# Mutating a nanobody against a DUF2577 domain-containing protein

A single tryptophan occurs in our target, a DUF2577 domain-containing protein from Oscillospiraceae. It sits where a loop runs into a strand, within the site a nanobody is modelled to occupy.

Target sequence: MEENPYAGILEVVRTDADARSASPWVIGTVAATAPLTVMLGGIPLSGADLLVNPQLLPHEETAALSELKGSLEGSPAVSVTNGSLEAKALLGGVLVPGDRVAMLASADGQQYVVICKVVSA

Starting nanobody: QVQLQESGGGLVQAGGSLRLSCAASGTIFRILIMGWYRQAPGKERELVAGISPRGTTKYADSVKGRFTISRDNAKNTVYLQMNSLKPEDTAVYYCAVLNPGGGRYGEPKFYWGQGTQVTVSS

Predicted complex (target, then binder):
Amino acid sequence: MEENPYAGILEVVRTDADARSASPWVIGTVAATAPLTVMLGGIPLSGADLLVNPQLLPHEETAALSELKGSLEGSPAVSVTNGSLEAKALLGGVLVPGDRVAMLASADGQQYVVICKVVSA
Amino acid sequence: QVQLQESGGGLVQAGGSLRLSCAASGTIFRILIMGWYRQAPGKERELVAGISPRGTTKYADSVKGRFTISRDNAKNTVYLQMNSLKPEDTAVYYCAVLNPGGGRYGEPKFYWGQGTQVTVSS
Repeated sequence: MEENPYAGILEVVRTDADARSASPWVIGTVAATAPLTVMLGGIPLSGADLLVNPQLLPHEETAALSELKGSLEGSPAVSVTNGSLEAKALLGGVLVPGDRVAMLASADGQQYVVICKVVSA
Repeated sequence: QVQLQESGGGLVQAGGSLRLSCAASGTIFRILIMGWYRQAPGKERELVAGISPRGTTKYADSVKGRFTISRDNAKNTVYLQMNSLKPEDTAVYYCAVLNPGGGRYGEPKFYWGQGTQVTVSS
């Protein structure tokens, strides 16, 4: 029988929440992004206080485009019927000041893990 | 529940110093972020100083350079050294510890002390 590893965590969370009307996560508010600073209860967390999902930070990604069509101007002009392009894209972070992020405290109490941006649906 | 015991408040003349301390205890206890807030009569409670478990500090502009927050993780105690006190610093000072989780909707949640009066006479 395979035990669901999430089930044990959920049981602990449910019991604590029922007793305290609490959530295991906390919502912080982004104050700045270079360096990332998240406000929690009016107190800023940055640097060593945070572990951050790297997709929330500026990063490079390789993009591959295919089936490109068009023309290249030149002498002579060239038509492109099935071109491809590979490039490195510099993607900015997805966070701006005022954004909200879901966070969990680390088990040793030393850091918060910034998991994701959250918005109202 | 986390219980917070403040000490060190009192009456002091302008220019004087006080050191507040706050010891945390309880059956469920892990101190992630600790801070001092204050509230003067008729005013909103405001952050004075905060400190992360790794020692990152934040100060209100009005106290920067005069107050120093520190913590002793072995004793689960936070301190506020208040120097060059001014009459404007008169308030009830509250110790706060941030709950590692959020409230029902994820909002930051603090455990609060009972407060200690600081009065600075001119």

Every structure and outcome here is computed, so however believable an effect seems, it has not been measured. Numbering is sequential along each chain, not by antibody convention, and residues are the nanobody's unless marked as the target's.

Initially, the CDR3 backbone hydrogen-bonds to target S21, S23, W25 and I27. I33, L47 and L98 lie against a greasy patch formed by target L40, I43 and L45, while CDR2 meets target D49. This design is the first running best.

## Variant 1

Problem: Predict the outcome of R54→K + N99→D on complex formation.

Solution: Complex formation is predicted to be strongly disfavoured. R54 in CDR2 rests against target A48, and N99 in CDR3 grazes target Y112. The mutations keep one positive charge and add a negative one, but no reliable pose emerges to show why they fare badly.

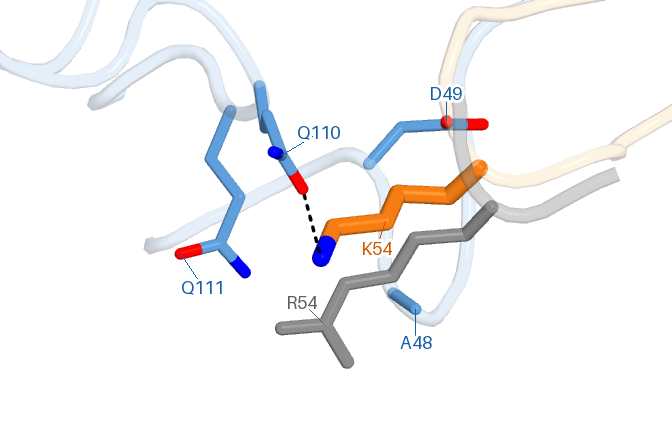
R54→K near target A48, D49, Q110 and Q111, with the old side chain gray, the new one orange and target residues blue. In every panel, a dashed line is a polar contact in that particular model; some don't hold up in repeat predictions, and the text doesn't count them.

## Variant 2

Problem: Would R54→K + N99→D + F110→Y help or hurt the interaction?

Solution: Hurt, and badly, by prediction. F110 in CDR3 lies against target G41. Giving its ring a hydroxyl does not rescue the previous pair, and the nanobody's placement is again uncertain.

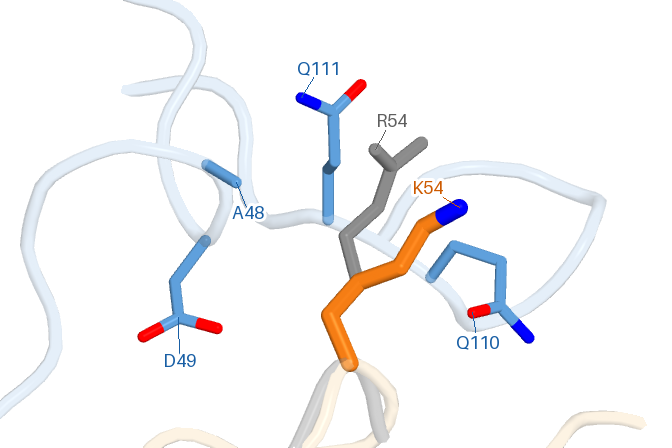
R54→K, laid onto the earlier pose, near target A48, D49, Q110 and Q111.

## Variant 3

Problem: Does I28→R + G102→S bind less or more avidly than the running best?

Solution: Much less avidly, in the model. I28 in CDR1 has no lasting target contact, whereas G102 in CDR3 bonds backbone to backbone with target S23 and W25. A side chain may disturb that close pairing, though no dependable pose confirms it.

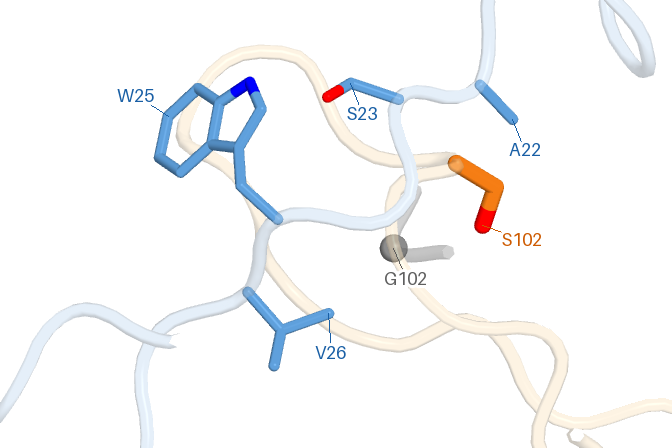
G102→S near target A22, S23, W25 and V26.

## Variant 4

Problem: What's the binding verdict on S52→D + G102→L?

Solution: Unfavourable: far weaker predicted binding, with no settled pose. S52 in CDR2 hydrogen-bonds to target D49, so an aspartate could bring two negative charges together. Leucine also adds bulk at the backbone pairing. Either could be responsible.

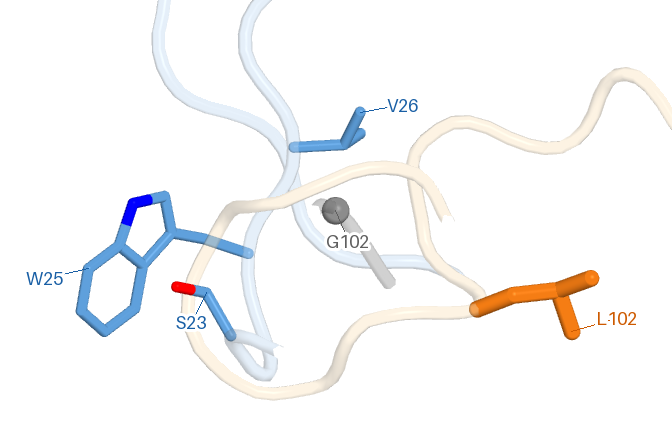
G102→L, laid onto the earlier pose, near target S23, W25 and V26.

## Variant 5

Problem: Does I33→L + M34→L + R104→A do anything to binding?

Solution: Yes, it is predicted to weaken it. In CDR1, I33 touches target L40, I43 and L45, and M34 brushes target I43. In CDR3, R104 hydrogen-bonds to target S21 and S23. Leucines stay greasy but change shape, and alanine cannot offer arginine's side-chain bonding. The pose is too uncertain to separate these effects.

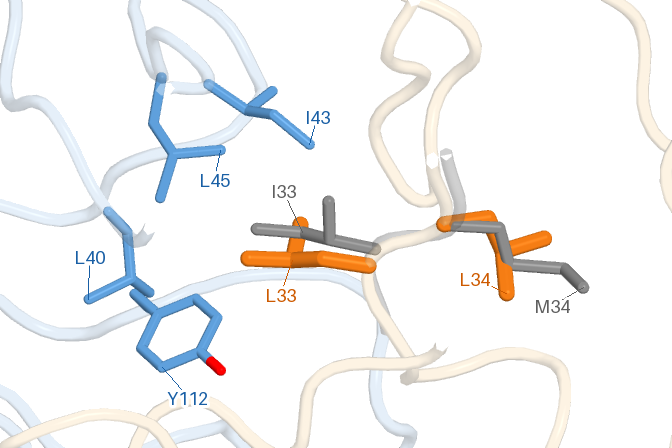
I33→L + M34→L, laid onto the earlier pose, near target L40, I43, L45 and Y112.

## Variant 6

Problem: Is K58→G + N99→D + G101→R a poorer binder than the running best?

Solution: No, it is predicted to bind better, and it becomes the running best. Removing the CDR2 lysine loosens contact with target P44, and D99 still only grazes target Y112. In CDR3, R101 reaches lightly toward target A19 and A22, beyond the glycine's range. Framework L47 gains target G42, while a few contacts fade elsewhere, including I33 with target L40. These modest shifts do not clearly explain the gain.

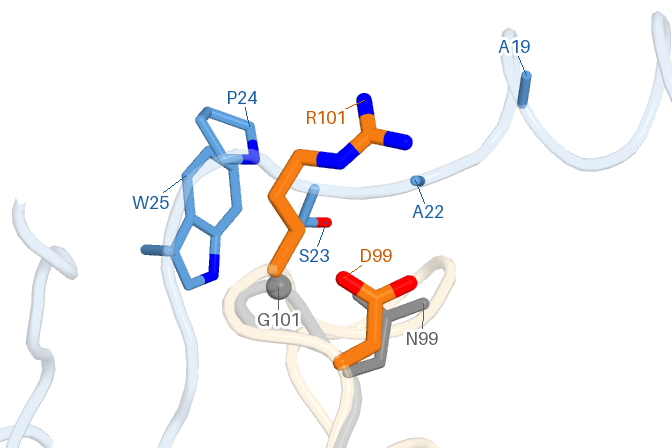
G101→R + N99→D, with target A19, A22, S23, P24 and W25.

## Variant 7

Problem: Predict how G50→L + R54→M + R101→H affects complex formation.

Solution: It is predicted to be heavily disfavoured, and no trustworthy pose results. In the running best, R54 lies against target D49 and hydrogen-bonds to target Q110. Methionine lacks its charge and polar tip. Leucine in CDR2 may also crowd target I43, and histidine has less reach than R101.

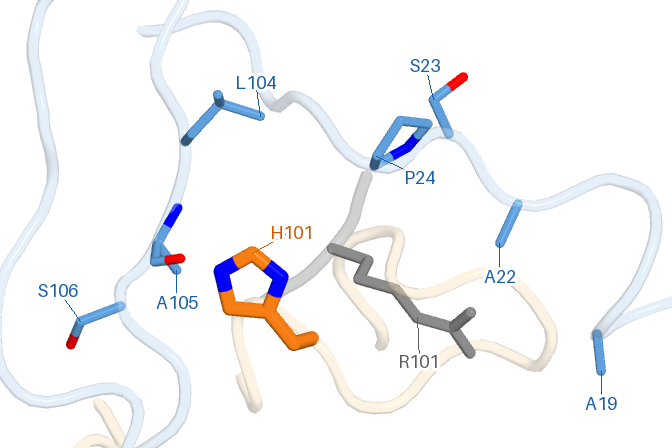
R101→H, laid onto the earlier pose, near target A19, A22, S23, P24 and L104 to S106.

## Variant 8

Problem: Would Y105→F + P108→L help or hurt?

Solution: Hurt, the model suggests. Both CDR3 side chains find partners: F105 settles against target S23 and W25, and L108 keeps target L40 while trading target G41 for V26. However, G102 loses its backbone bonds to target S23 and W25, and L98 leaves target L40. The new greasy contacts apparently cannot compensate.

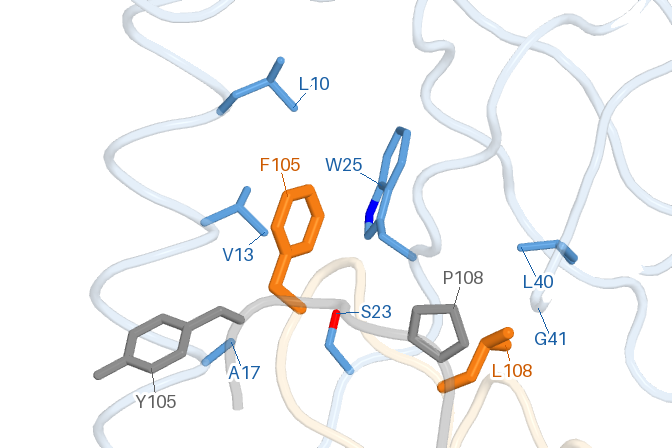
P108→L + Y105→F, with the old binder laid onto the new pose, near target S23, W25, L40 and G41.

## Variant 9

Problem: Does I51→V + L98→F + P100→L bind less or more avidly?

Solution: Far less avidly, by prediction. I51 in CDR2 only skims target I43. In CDR3, L98 sits against target L40, and P100 skims target V26, A105 and Y112. A bulky ring or the loss of proline's stiffness could upset the loop, but without a credible pose this is conjecture.

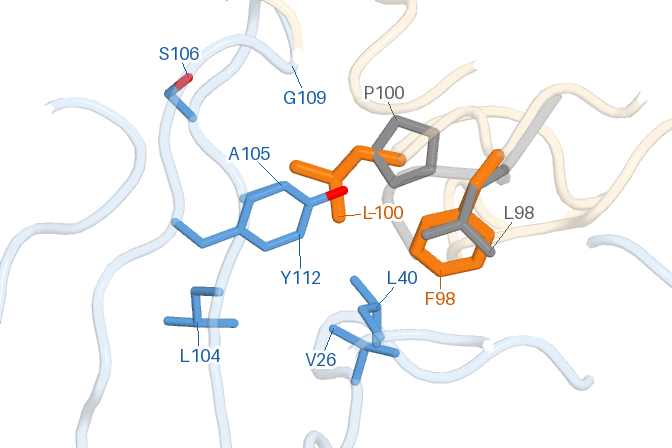
P100→L + L98→F, laid onto the earlier pose, near target V26, L40, A105 and Y112.

## Variant 10

Problem: What's the verdict on R54→K + F110→Y?

Solution: Favourable: stronger predicted binding, and a new running best. K54 gives up arginine's hydrogen bonds but keeps a positive charge beside target D49, also touching target A48 and Q110. Y110 stays on target G41. L47 gains target I43, and P100 gains target G109.

Variant 2 carries these same mutations and fares badly. It lacks only K58→G + G101→R, so that background evidently matters.

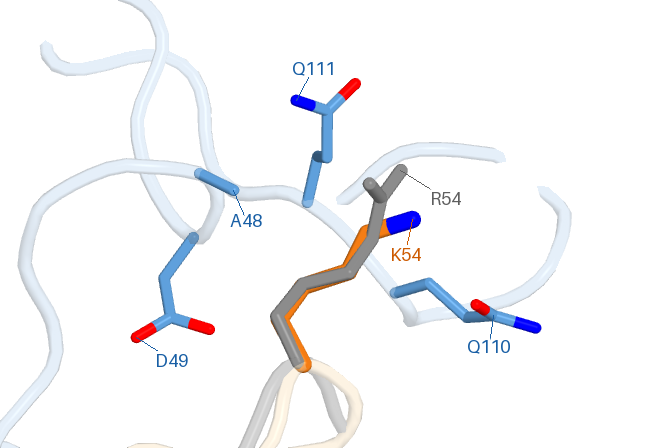
R54→K near target A48, D49, Q110 and Q111.

## Variant 11

Problem: Does I33→L + G35→N + Y110→R do anything to binding?

Solution: Not really, it is predicted to be neutral, so the running best stays. N35 in CDR1 adds a hydrogen bond to the backbone of target G41 and contacts target I43. Meanwhile, L33 loses target L45, and R110 only brushes target G41. Gains and losses may cancel.

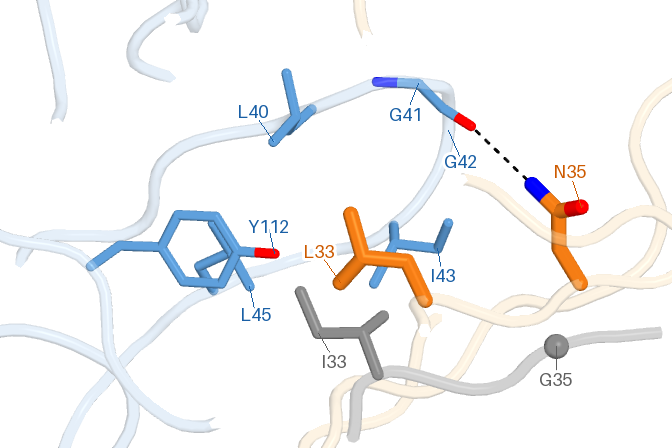
I33→L + G35→N near target L40 to I43, L45 and Y112.

## Variant 12

Problem: Is P53→R + K54→D a poorer binder than the running best?

Solution: Yes, a much poorer one in the model. D54 hydrogen-bonds to the backbone of target A48, but places its negative charge close to target D49, where repulsion is likely. Next door in CDR2, R53 keeps little of proline's contact with target Q110.

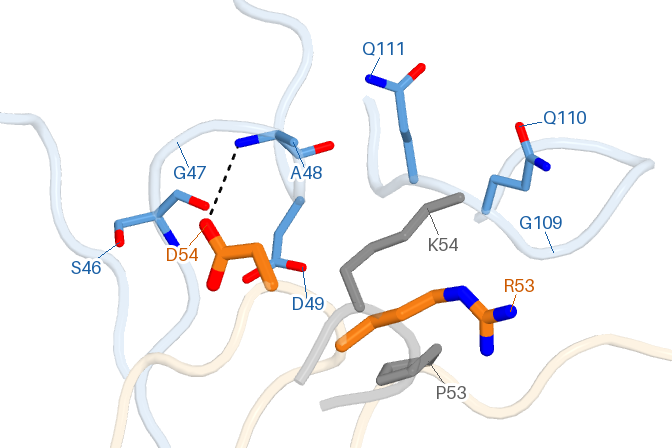
K54→D + P53→R near target A48, D49, Q110 and Q111.

## Variant 13

Problem: Predict the effect of S52→V + Y110→T on complex formation.

Solution: It is predicted to be sharply disfavoured. Valine has no hydroxyl to offer target D49, and threonine removes the ring covering target G41. Both are plausible costs, although the variant cannot be placed with confidence.

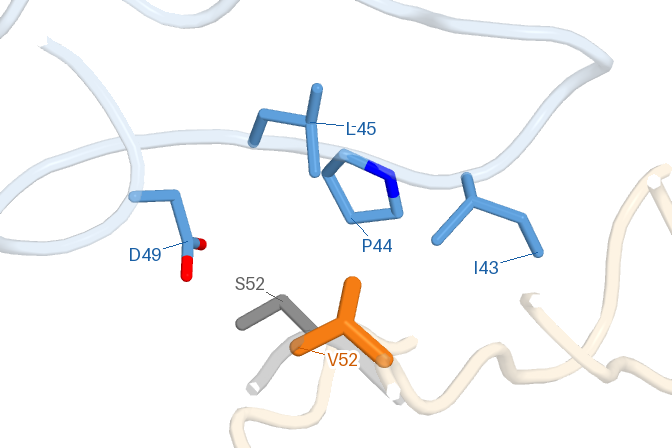
S52→V near target I43, P44, L45 and D49.

## Variant 14

Problem: Would P53→R + T57→L + G103→R help or hurt?

Solution: Hurt, according to the prediction. R103 in CDR3 preserves the backbone bonds to target S23, and L57 in CDR2 makes only glancing contact. R53 again loosens contact with target Q110. Farther away, framework Y37 loses its bond to target G41 and L47 leaves target I43, suggesting a shifted fit.

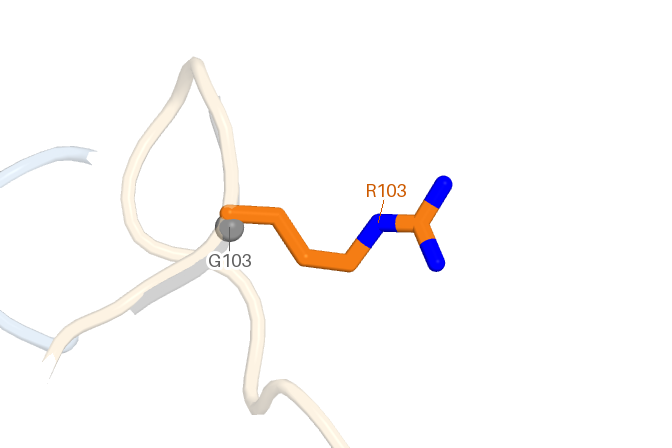
G103→R, with no target residue close enough to be drawn.

## Variant 15

Problem: Does M34→A + G102→E + P108→H bind less or more avidly?

Solution: Much less avidly, as modelled. A34 grazes target I43 just as methionine does, and H108 gains a hydrogen bond to target Y112. But E102 loses glycine's backbone bonds to target S23 and W25, merely brushing target P24. That broken pairing is a likely cost.

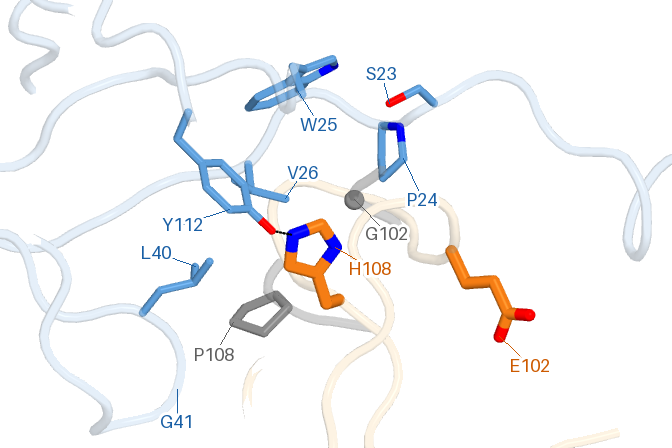
P108→H + G102→E near target S23 to V26, L40 and Y112.

## Variant 16

Problem: What's the verdict on L98→H + Y110→Q?

Solution: Unfavourable: much weaker predicted binding. H98 exchanges greasy contact with target L40 for a bond to the backbone of target G41. Q110 on the nanobody holds no lasting contact, and K54 slips off target D49. Polar groups seem a poor trade for this nonpolar and aromatic pair.

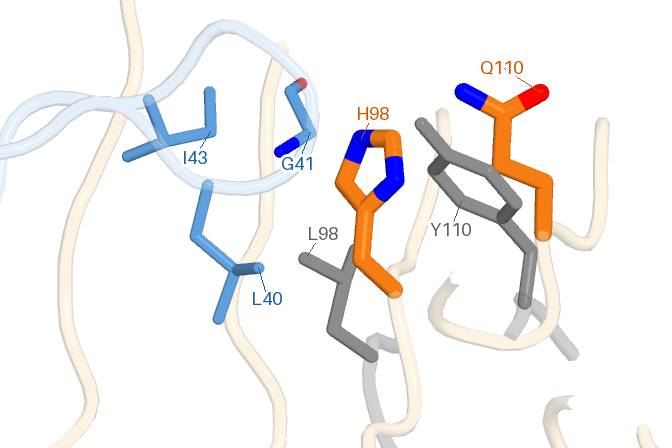
L98→H + Y110→Q near target L40, G41 and I43.

## Variant 17

Problem: Does L32→F + G58→S do anything to binding?

Solution: Yes, it is predicted to weaken it greatly. F32 in CDR1 keeps leucine's contact with target G109, S58 meets target P44, and Y110 gains a bond to target G41. L47 loses target I43 and P100 loses target G109, but the contacts hardly explain so large a drop.

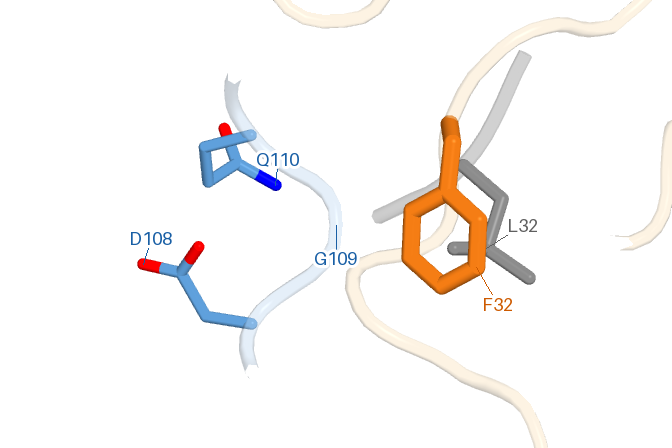
L32→F near target D108, G109 and Q110.

## Variant 18

Problem: Is K54→R + D99→R + G106→Q a poorer binder than the running best?

Solution: Yes, far poorer by prediction. R54 keeps lysine's partners, while R99 swings from target Y112 toward target D18 and A19. In CDR3, Q106 touches target I27 but loses glycine's backbone bond to it, and G103 loses its backbone pairing with target S23. The loop appears to be pulled out of alignment.

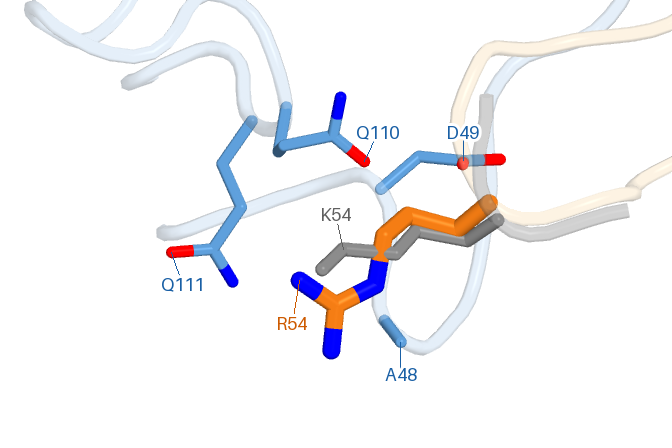
K54→R near target A48, D49, Q110 and Q111.

## What the target wants

The best design overall is variant 10, carrying R54→K + K58→G + N99→D + G101→R + F110→Y. It is predicted to bind far better than the start, with moderate confidence in the interface.

Final nanobody: QVQLQESGGGLVQAGGSLRLSCAASGTIFRILIMGWYRQAPGKERELVAGISPKGTTGYADSVKGRFTISRDNAKNTVYLQMNSLKPEDTAVYYCAVLDPRGGRYGEPKYYWGQGTQVTVSS

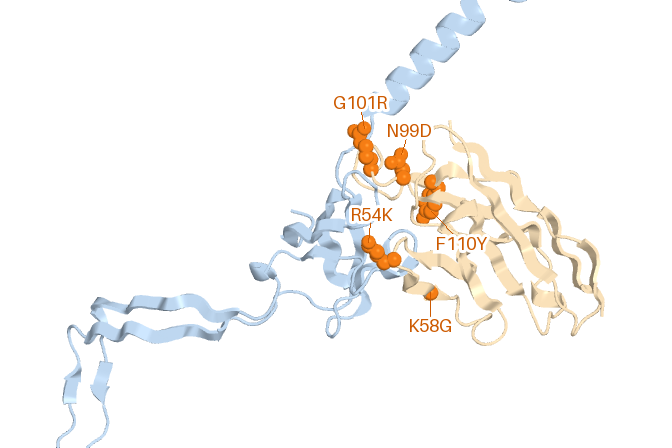
The final complex, with the target pale blue, the nanobody pale orange and side chains differing from the start as orange spheres.

Because the mutations come in groups, lessons about single positions are inferences. The predictions favour a CDR3 whose backbone, at G102, G103, R104 and G106, pairs with target S21, S23, W25 and I27. Glycine looks safest at 102 and 106. Alongside, R101 bonds to the backbone of target A22 in the final model.

Around target L40 to L45, they favour moderately sized nonpolar side chains at I33, L47, L98 and P108, with Y37 bonding to the backbone of target G41. An aromatic ring at 110 suits that glycine, although arginine appears in one neutral variant. Around target D49, they favour hydroxyls at S52 and T56 and a positive charge at 54, with P53 against target Q110.

The predictions argue against acidic residues beside target D49 and against extra side-chain contacts that come at the expense of CDR3's backbone bonds.